A tryptophan near the C-terminus of the target stands out at this site, with side chains from several parts of the binder gathered around its ring. The target is an HhH-GPD domain-containing protein from a marine sediment metagenome, and the binder is a 65-residue minibinder. Every structure and outcome here is a prediction, with no binding measurement behind it.

Target sequence: MTDNELSLWELQARLIYAVLVAGKSAEFAEMKTLALVGNRVDDLPFQIINDHIVCGDIEDWLRRERTGSYGRLVKCLPDLIRLDPHNCTIQELEAVHGVGPKTSRFYILWTRPDAMCAALDTHVLKWLRSLGYDAPKSTPQTGARYEELEQAFLREAKERGTTPRELDYEIWAWYATRGNQ

Starting binder: MISEKQAKNFLKQFEKTSSELRDEAKKVLEKNKDKEDLPEEALELQKKARKELKEKGIKVDGRGH

In silico complex, binder last:
């Protein structure tokens, strides 16, 4: 169930962030999300995007704001803004161009306190290996393998008396700065 | 080995918590300075920190990847 303290504006912004952060740093994605929608907080983020789609200048806009990933985002955003951020499923998220199993589950974890899923990034996978799981170095692309490792993550959260959302944060918080060393 | 930057960022998670929890964070960090993986005691301490901050009404950012 989506966190009721998150406004519709915030949910839409987080969904945009989730697709921008793919292959980029968190700092980059935050900066670009604000550049795209942060100046117009009286307008919903999806409305801002839709206005550019209707005007036919969405690619030019993304290039002016220097988001990168222009081909992917031009295809992604029209599908993305059709989603219901409160109620969309992982399957509906994965149906969006450029949204895979990790990106979809990251959004769900970030917006739903009771989410029962895992965003299997390199750090979560490393952590699972440290516990003895046979986890690969990068996000599994097959559904069966992803689900198997996801269940392992969910069992670990349950055994530790925490939630998948909290465990995901705690793993991230430990590893967040290692790449700069 | 835990880098100086990682150590600084780990301790930053505790800066608005009680002095007892901040002292525990320093001890856990020193005890585990040779570790690359997330040690169980660091995990538990991070959990305690988030709980304490939430009880105080301090926002805790749920970070993505």
């Amino acid at each position: 169930m989506t966190d009721n303290e998150l406004s519709l504006w915030e949910l839409q912004a987080r969904l945009i962030y989730a697709v921008l952060v793919a292959g980029k740093s968190a700092e980059f994605a935050e900066m670009k999300t604000l550049a795209l929608v942060g100046n117009r907080v009286d307008d919903l983020p999806f409305q801002i995007i839709n206005d550019h789609i209707v005007c036919g200048d969405i690619e030019d806009w993304l290039r002016r704001e220097r988001t990168g990933s222009y081909g992917r985002l031009v295809k992604c955003l029209p599908d993305l803004i059709r989603l219901d951020p409160h109620n969309c499923t992982i399957q509906e998220l994965e149906a969006v161009h450029g949204v895979g199993p990790k990106t979809s589950r990251f959004y769900i974890l970030w917006t739903r306190p009771d989410a029962m899923c895992a965003a299997l990034d390199t750090h979560v996978l490393k952590w699972l290996r440290s516990l003895g799981y046979d986890a690969p170095k990068s996000t599994p692309q097959t559904g069966a393998r992803y689900e198997e490792l996801e269940q392992a993550f969910l069992r670990e959260a349950k055994e530790r008396g925490t939630t998948p959302r909290e465990l995901d944060y705690e793993i991230w918080a430990w590893y967040a700065t290692r790449g700069n060393q | 080995m835990i880098s100086e930057k990682q150590a600084k960022n780990f301790l930053k998670q505790f800066e608005k918590t009680s002095s007892e929890l901040r002292d525990e964070a320093k001890k856990v960090l020193e005890k585990n300075k040779d570790k690359e993986d997330l040690p169980e005691e660091a995990l538990e301490l991070q959990k305690k920190a988030r709980k304490e901050l939430k009880e105080k009404g301090i926002k805790v950012d749920g970070r993505g990847h």

That tryptophan is W174. In the starting model, the binder surrounds it with I2, Q6 and F10 near the N-terminus, L38 and P39 in a loop, and A42 in helix 3. Helix 3 also runs past the target's R160, E166 and E170. Each mutant is made from, and compared with, the template, meaning the best design so far.

## Mutant 1: positions 38 and 50

We begin with L to F at position 38 and R to I at position 50. The loop leucine lies against the target's W127, I171 and W174, and its backbone hydrogen-bonds to Y175. The arginine, in helix 3, touches the target's Y169 and forms a salt bridge with E166.

The pair is predicted to be severely damaging, so the template stays. No reliable complex emerges. A phenyl ring may crowd the target's aromatics, and isoleucine cannot make the salt bridge, but either mutation could be responsible.

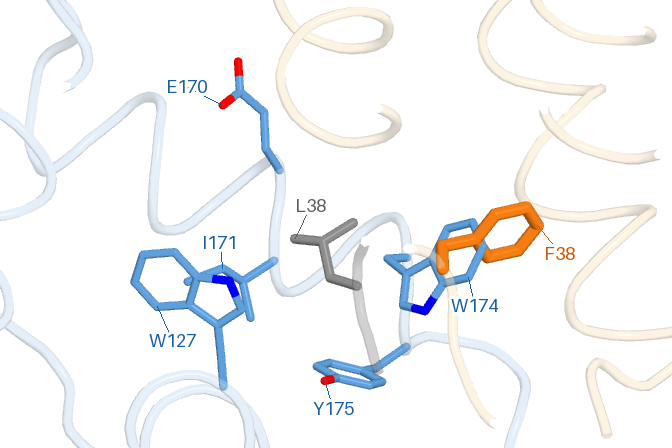
L to F at position 38, laid onto the template's pose near the target's W127, I171, W174 and Y175, with the old side chain gray, the new one orange and target residues blue. These views use one predicted model apiece and draw its polar contacts as dashes; the discussion ignores those that don't recur across predictions.

## Mutant 2: positions 42 and 63

Here A to R at position 42 comes with R to G at position 63. The alanine sits against the target's W174, while the arginine, in the binder's C-terminal loop, rests on W172.

This mutant comes out far behind in the prediction and is dropped. Its placement on the target is too uncertain to read. Arginine may be too large for the space beside W174, and glycine gives up the side chain that reaches W172, though the two effects cannot be separated.

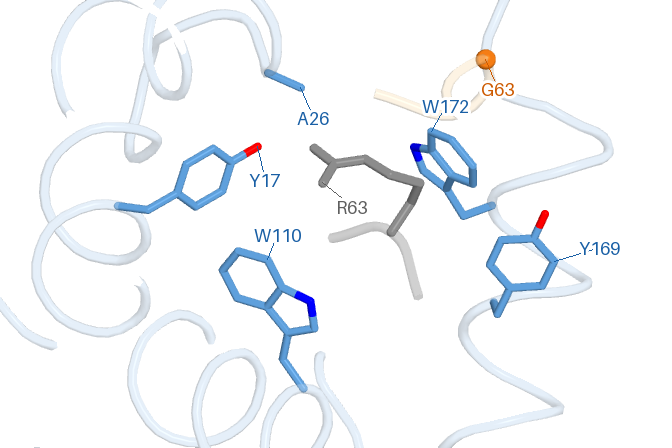
R to G at position 63, superposed on the template's pose, with the target's Y17, W110, Y169 and W172.

## Mutant 3: position 6

The mutation is Q to S at position 6, in helix 1. The glutamine lies along the target's W174 and hydrogen-bonds to its backbone.

Serine is predicted to diminish binding sharply, and the template is unchanged. There is no dependable docked structure to inspect. Although serine is polar, it is probably too short to reach the target backbone or cover the tryptophan.

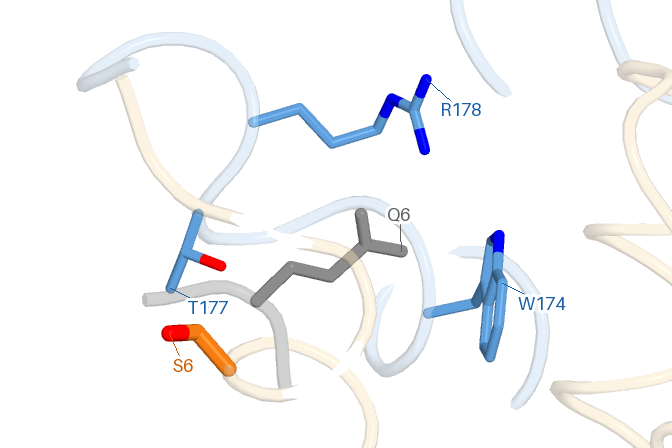
Q to S at position 6, overlaid on the template's pose beside the target's W174, T177 and R178.

## Mutant 4: position 62

Next is G to F at position 62, in the C-terminal loop. The glycine only grazes the target's W110 and Y169.

The mutation is predicted to boost binding greatly, and this mutant becomes the template. The new ring nestles among the target's F106, L109, W110, R165 and D168. It seems to fill a largely hydrophobic recess that glycine leaves vacant, anchoring the loop at a site away from W174. Elsewhere, the binder's D37 gains a hydrogen bond to the target's Y175 and its R50 a salt bridge to E170, while its E36 loses a backbone hydrogen bond to R178.

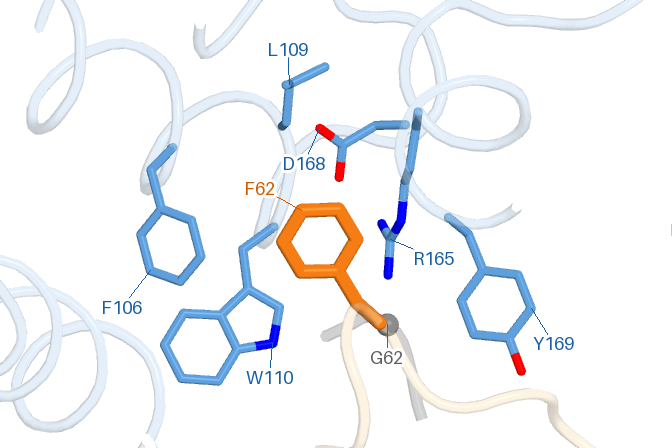
G to F at position 62, with the target's F106, L109, W110, R165, D168 and Y169.

## Mutant 5: position 39

This mutant carries P to T at position 39. The proline, just ahead of helix 3, rests against the target's W174.

The change is predicted to be very harmful, so proline stays. The model cannot settle on a binding arrangement. Proline both restricts the backbone and offers a ring that fits well against aromatic faces, and threonine presumably replaces neither function.

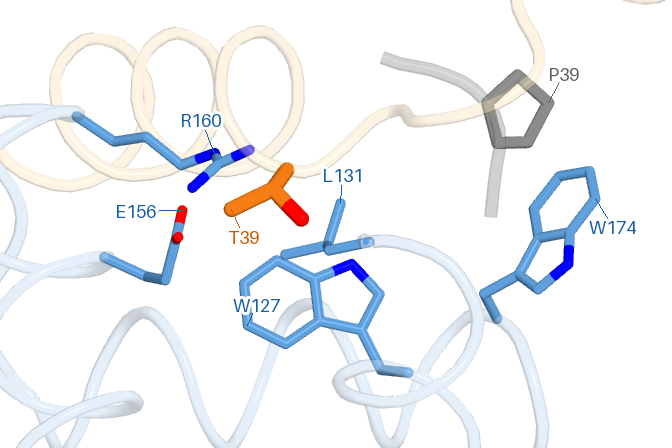
P to T at position 39, placed on the template's pose among the target's W127, L131, R160 and W174.

## Mutant 6: positions 38 and 65

Now L to P at position 38 is combined with H to R at position 65. The leucine touches the target's W127, I171, W174 and Y175, with a backbone hydrogen bond to Y175. The terminal histidine contacts the target's Y17 and W110 and hydrogen-bonds to Y17.

Together they are predicted to be advantageous, and both enter the template. Proline keeps the target's W127, W174 and Y175 but gives up I171 and the hydrogen bond. Arginine still lies against Y17 and W110, without a hydrogen bond in this model. The contacts alone do not explain the gain. A stiffer loop or an arginine lying across aromatic rings might help, but neither mutation can take sole credit.

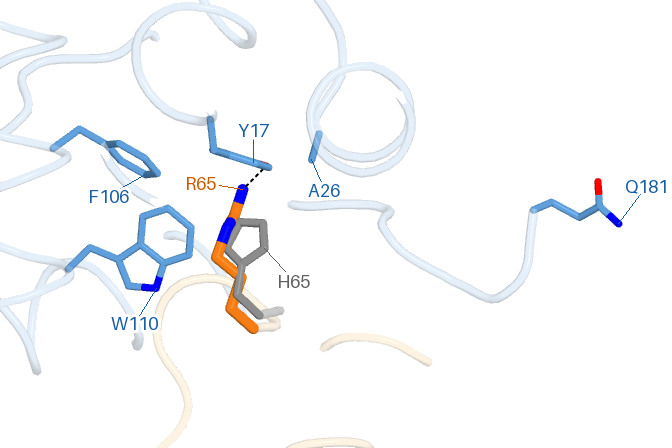
H to R at position 65, with the target's Y17, A26, F106, W110 and Q181.

## Mutant 7: position 46

In helix 3 we have Q to L at position 46. The glutamine leans on the target's E170 and hydrogen-bonds to its backbone.

Leucine comes out ahead in the prediction and is carried forward. It contacts the target's Y169 and A173 as well as E170. The binder's Q13 also gains a hydrogen bond to the target's Y169 and contacts with W172 and A173. A branched hydrophobic side chain apparently fits this face of the target helix well enough to outweigh the lost hydrogen bond.

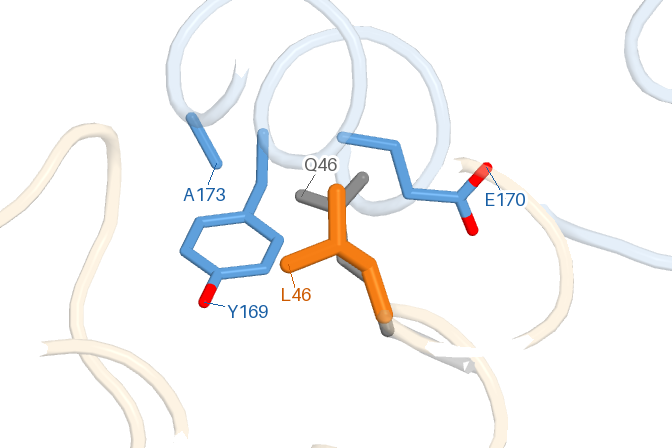
Q to L at position 46, against the target's Y169, E170 and A173.

## Mutant 8: position 62

The mutation is F to W at position 62, where phenylalanine sits among the target's F106, L109, W110, R165 and D168.

Tryptophan is predicted to be tolerated, with essentially no change, and the template keeps phenylalanine. The indole retains those neighbors, reaches the target's Y169 and hydrogen-bonds to the backbone of R165. The recess seems to accept either aromatic, and the extra contacts bring no evident advantage.

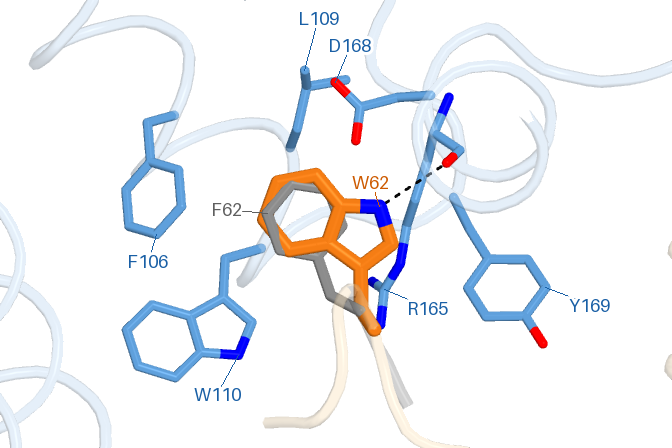
F to W at position 62, surrounded by the target's F106, L109, W110, R165, D168 and Y169.

## Mutant 9: position 39

This time it is P to V at position 39, again replacing the proline that lies against the target's W174.

Valine is predicted to be highly damaging and is not kept. As with threonine, no trustworthy complex results. Since polar and nonpolar side chains of similar size fare alike, the likely requirement is proline's ring shape or its backbone constraint.

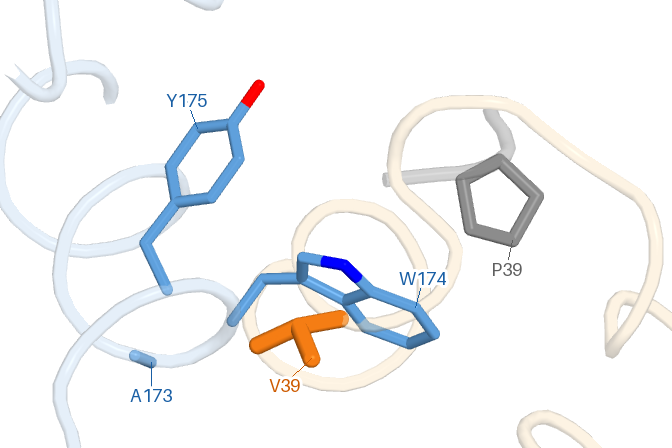
P to V at position 39, set onto the template's pose near the target's A173, W174 and Y175.

## Mutant 10: position 9

In helix 1 we have N to E at position 9. In the current template, the asparagine touches the target's W172 and hydrogen-bonds to the backbone of A173.

The mutant falls behind in the prediction, so asparagine remains. Glutamate loses both interactions and touches the target's A176 instead, while the binder's K5 comes away from the target's T177. Asparagine's amide can donate a hydrogen bond to a backbone carbonyl and a carboxylate cannot, which may account for the loss.

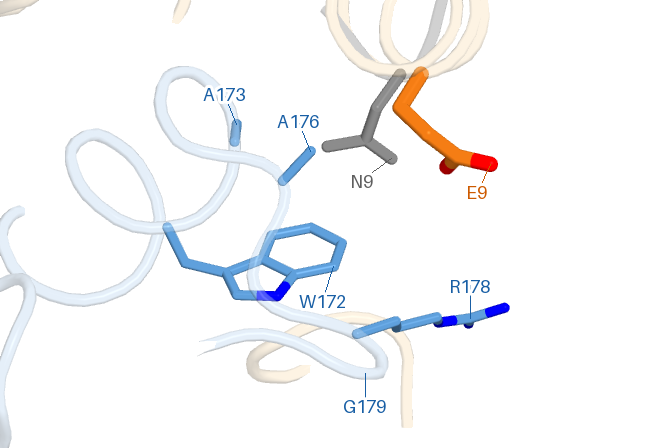
N to E at position 9, with the target's W172, A173, A176, R178 and G179.

## Mutant 11: position 59

Here the mutation is K to L at position 59, a loop lysine that forms a salt bridge with the target's E5.

This is predicted to be harmful, and the template stands. Leucine finds no lasting partner on the target. The binder's D61 picks up salt bridges to the target's R14 and R165, but its Q6, N9 and R65 lose contacts with the target's Y175, W172 and F106, respectively. The lysine's charge probably helps hold the loop in place.

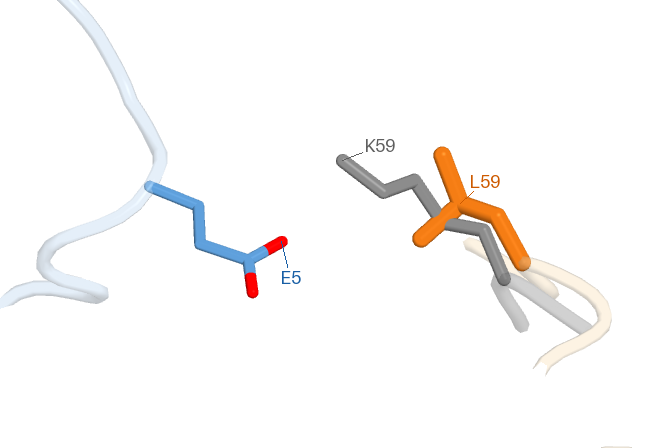
K to L at position 59, beside the target's E5.

## Mutant 12: positions 38 and 46

This mutant pairs P to L at position 38 with L to M at position 46. The proline touches the target's W127, W174 and Y175, and the leucine touches Y169, E170 and A173.

The combination is predicted to diminish binding substantially, and neither mutation is adopted. The restored L38 regains the target's I171 and the backbone hydrogen bond to Y175. Methionine keeps only E170, and the binder's Q13 loses its hold on the target's Y169 and W172. Those losses make position 46 a suspect, although the reversion at 38 may also contribute.

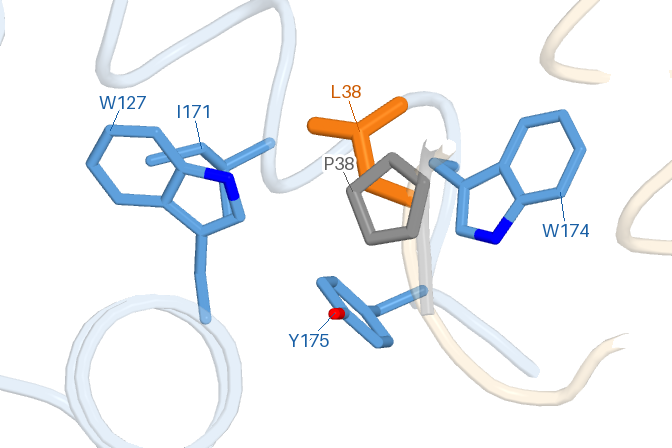
P to L at position 38, among the target's W127, I171, W174 and Y175.

## Mutant 13: position 46

The single mutation is L to K at position 46, replacing the leucine that spans the target's Y169, E170 and A173.

Lysine comes out far behind in the prediction, and leucine stays. Like methionine, it touches only the target's E170, and the hydrogen bond from the binder's Q13 to the target's Y169 disappears again. A positive charge near a glutamate is apparently no substitute for fit. Glutamine, methionine and lysine all miss Y169 and A173, which suggests that leucine's compact, branched shape matters.

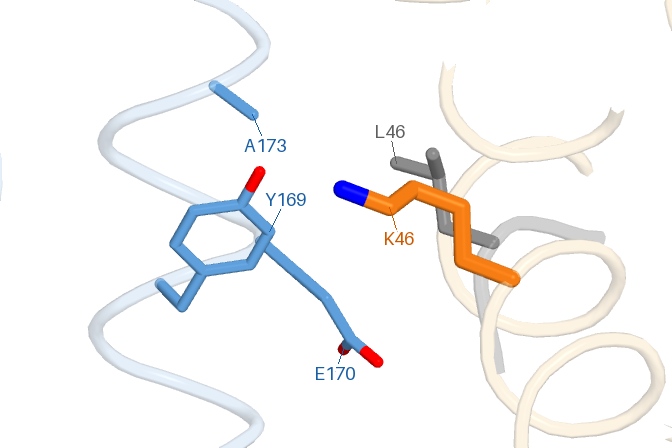
L to K at position 46, with the target's Y169, E170 and A173.

## Mutant 14: positions 9 and 63

Here N to A at position 9 accompanies R to F at position 63. The asparagine contacts the target's W172 and the backbone of A173. The arginine lies against the target's F106 and W172 and forms salt bridges with D121 and D168.

The pair is predicted to be damaging, so the template is retained. The binder shifts on the target. Alanine merely brushes the target's T177, and phenylalanine lands on a different patch made of A13, R14, Y17, E30, T33 and L34. The binder's R65 takes over the salt bridges to the target's D121 and D168, suggesting that this acidic pair attracts a cation. The cost cannot be assigned to either mutation alone.

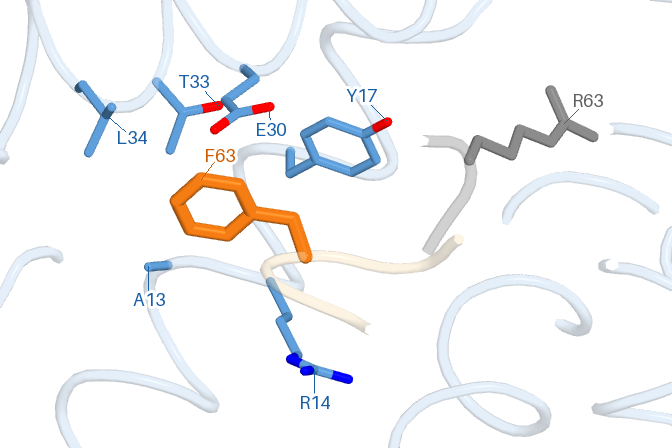
R to F at position 63, with the template laid onto the mutant's pose, near the target's A13, R14, Y17, E30, T33 and L34.

## Mutant 15: position 6

The mutation is Q to L at position 6. In this template, the glutamine rests on the target's Y175 and hydrogen-bonds to its backbone.

Leucine is predicted to be strongly harmful and is set aside. It touches the target's W174 and Y175 but cannot make the hydrogen bond. The binder's N9 and Q13 both leave the target's W172, and its K59 loses the salt bridge to E5. Taken with the serine result, this suggests that the position needs both reach and a polar tip.

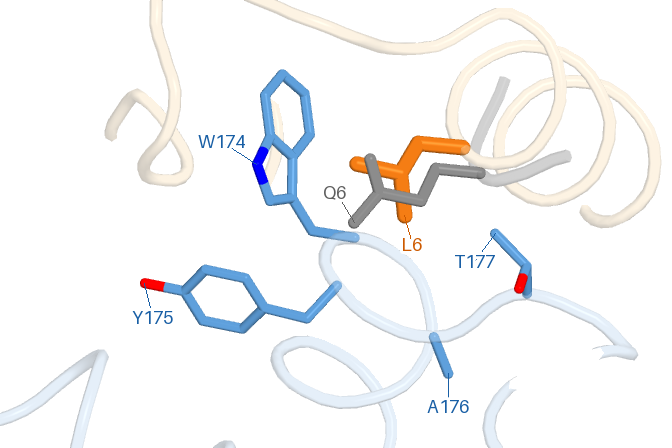
Q to L at position 6, next to the target's W174, Y175, A176 and T177.

## What the target wants

The best design is mutant 7, which comes out far ahead of the start and has a confidently predicted interface. It carries G to F at position 62, L to P at position 38, H to R at position 65 and Q to L at position 46.

Final binder: MISEKQAKNFLKQFEKTSSELRDEAKKVLEKNKDKEDPPEEALELLKKARKELKEKGIKVDFRGR

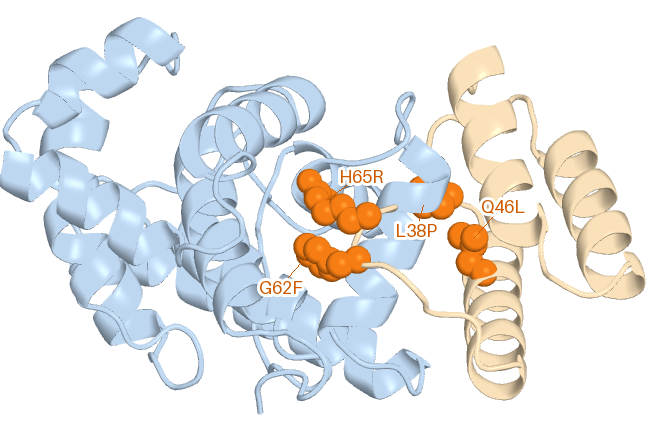
The whole final complex, with the target pale blue, the binder pale orange and the side chains that differ from the start as orange spheres.

The predictions favor a binder that wraps the target's W174 and also fills the recess by F106, L109 and W110. That recess takes an aromatic at binder position 62, with phenylalanine and tryptophan about equal. Beside W174, they favor proline at 39. Proline at 38 and arginine at 65 are supported as a pair. Position 46 does best with leucine, spanning the target's Y169, E170 and A173.

Around these hydrophobic contacts, the predictions favor the binder's amides Q6 and N9, which reach the target backbone, and its K59, which pairs with the target's E5. The binder's R50, facing the target's E166, and R63, facing D121 and D168, also look worth keeping, as does the small A42, though these are changed only in double mutants.

The predictions argue against leaving glycine at 62, replacing proline at 39 with threonine or valine, or putting a long unbranched side chain at 46. They also disfavor serine or leucine at 6, glutamate at 9 and leucine at 59. Added hydrophobic bulk appears to pay where it fits the target's surface, and can be costly where it replaces a well-placed polar group.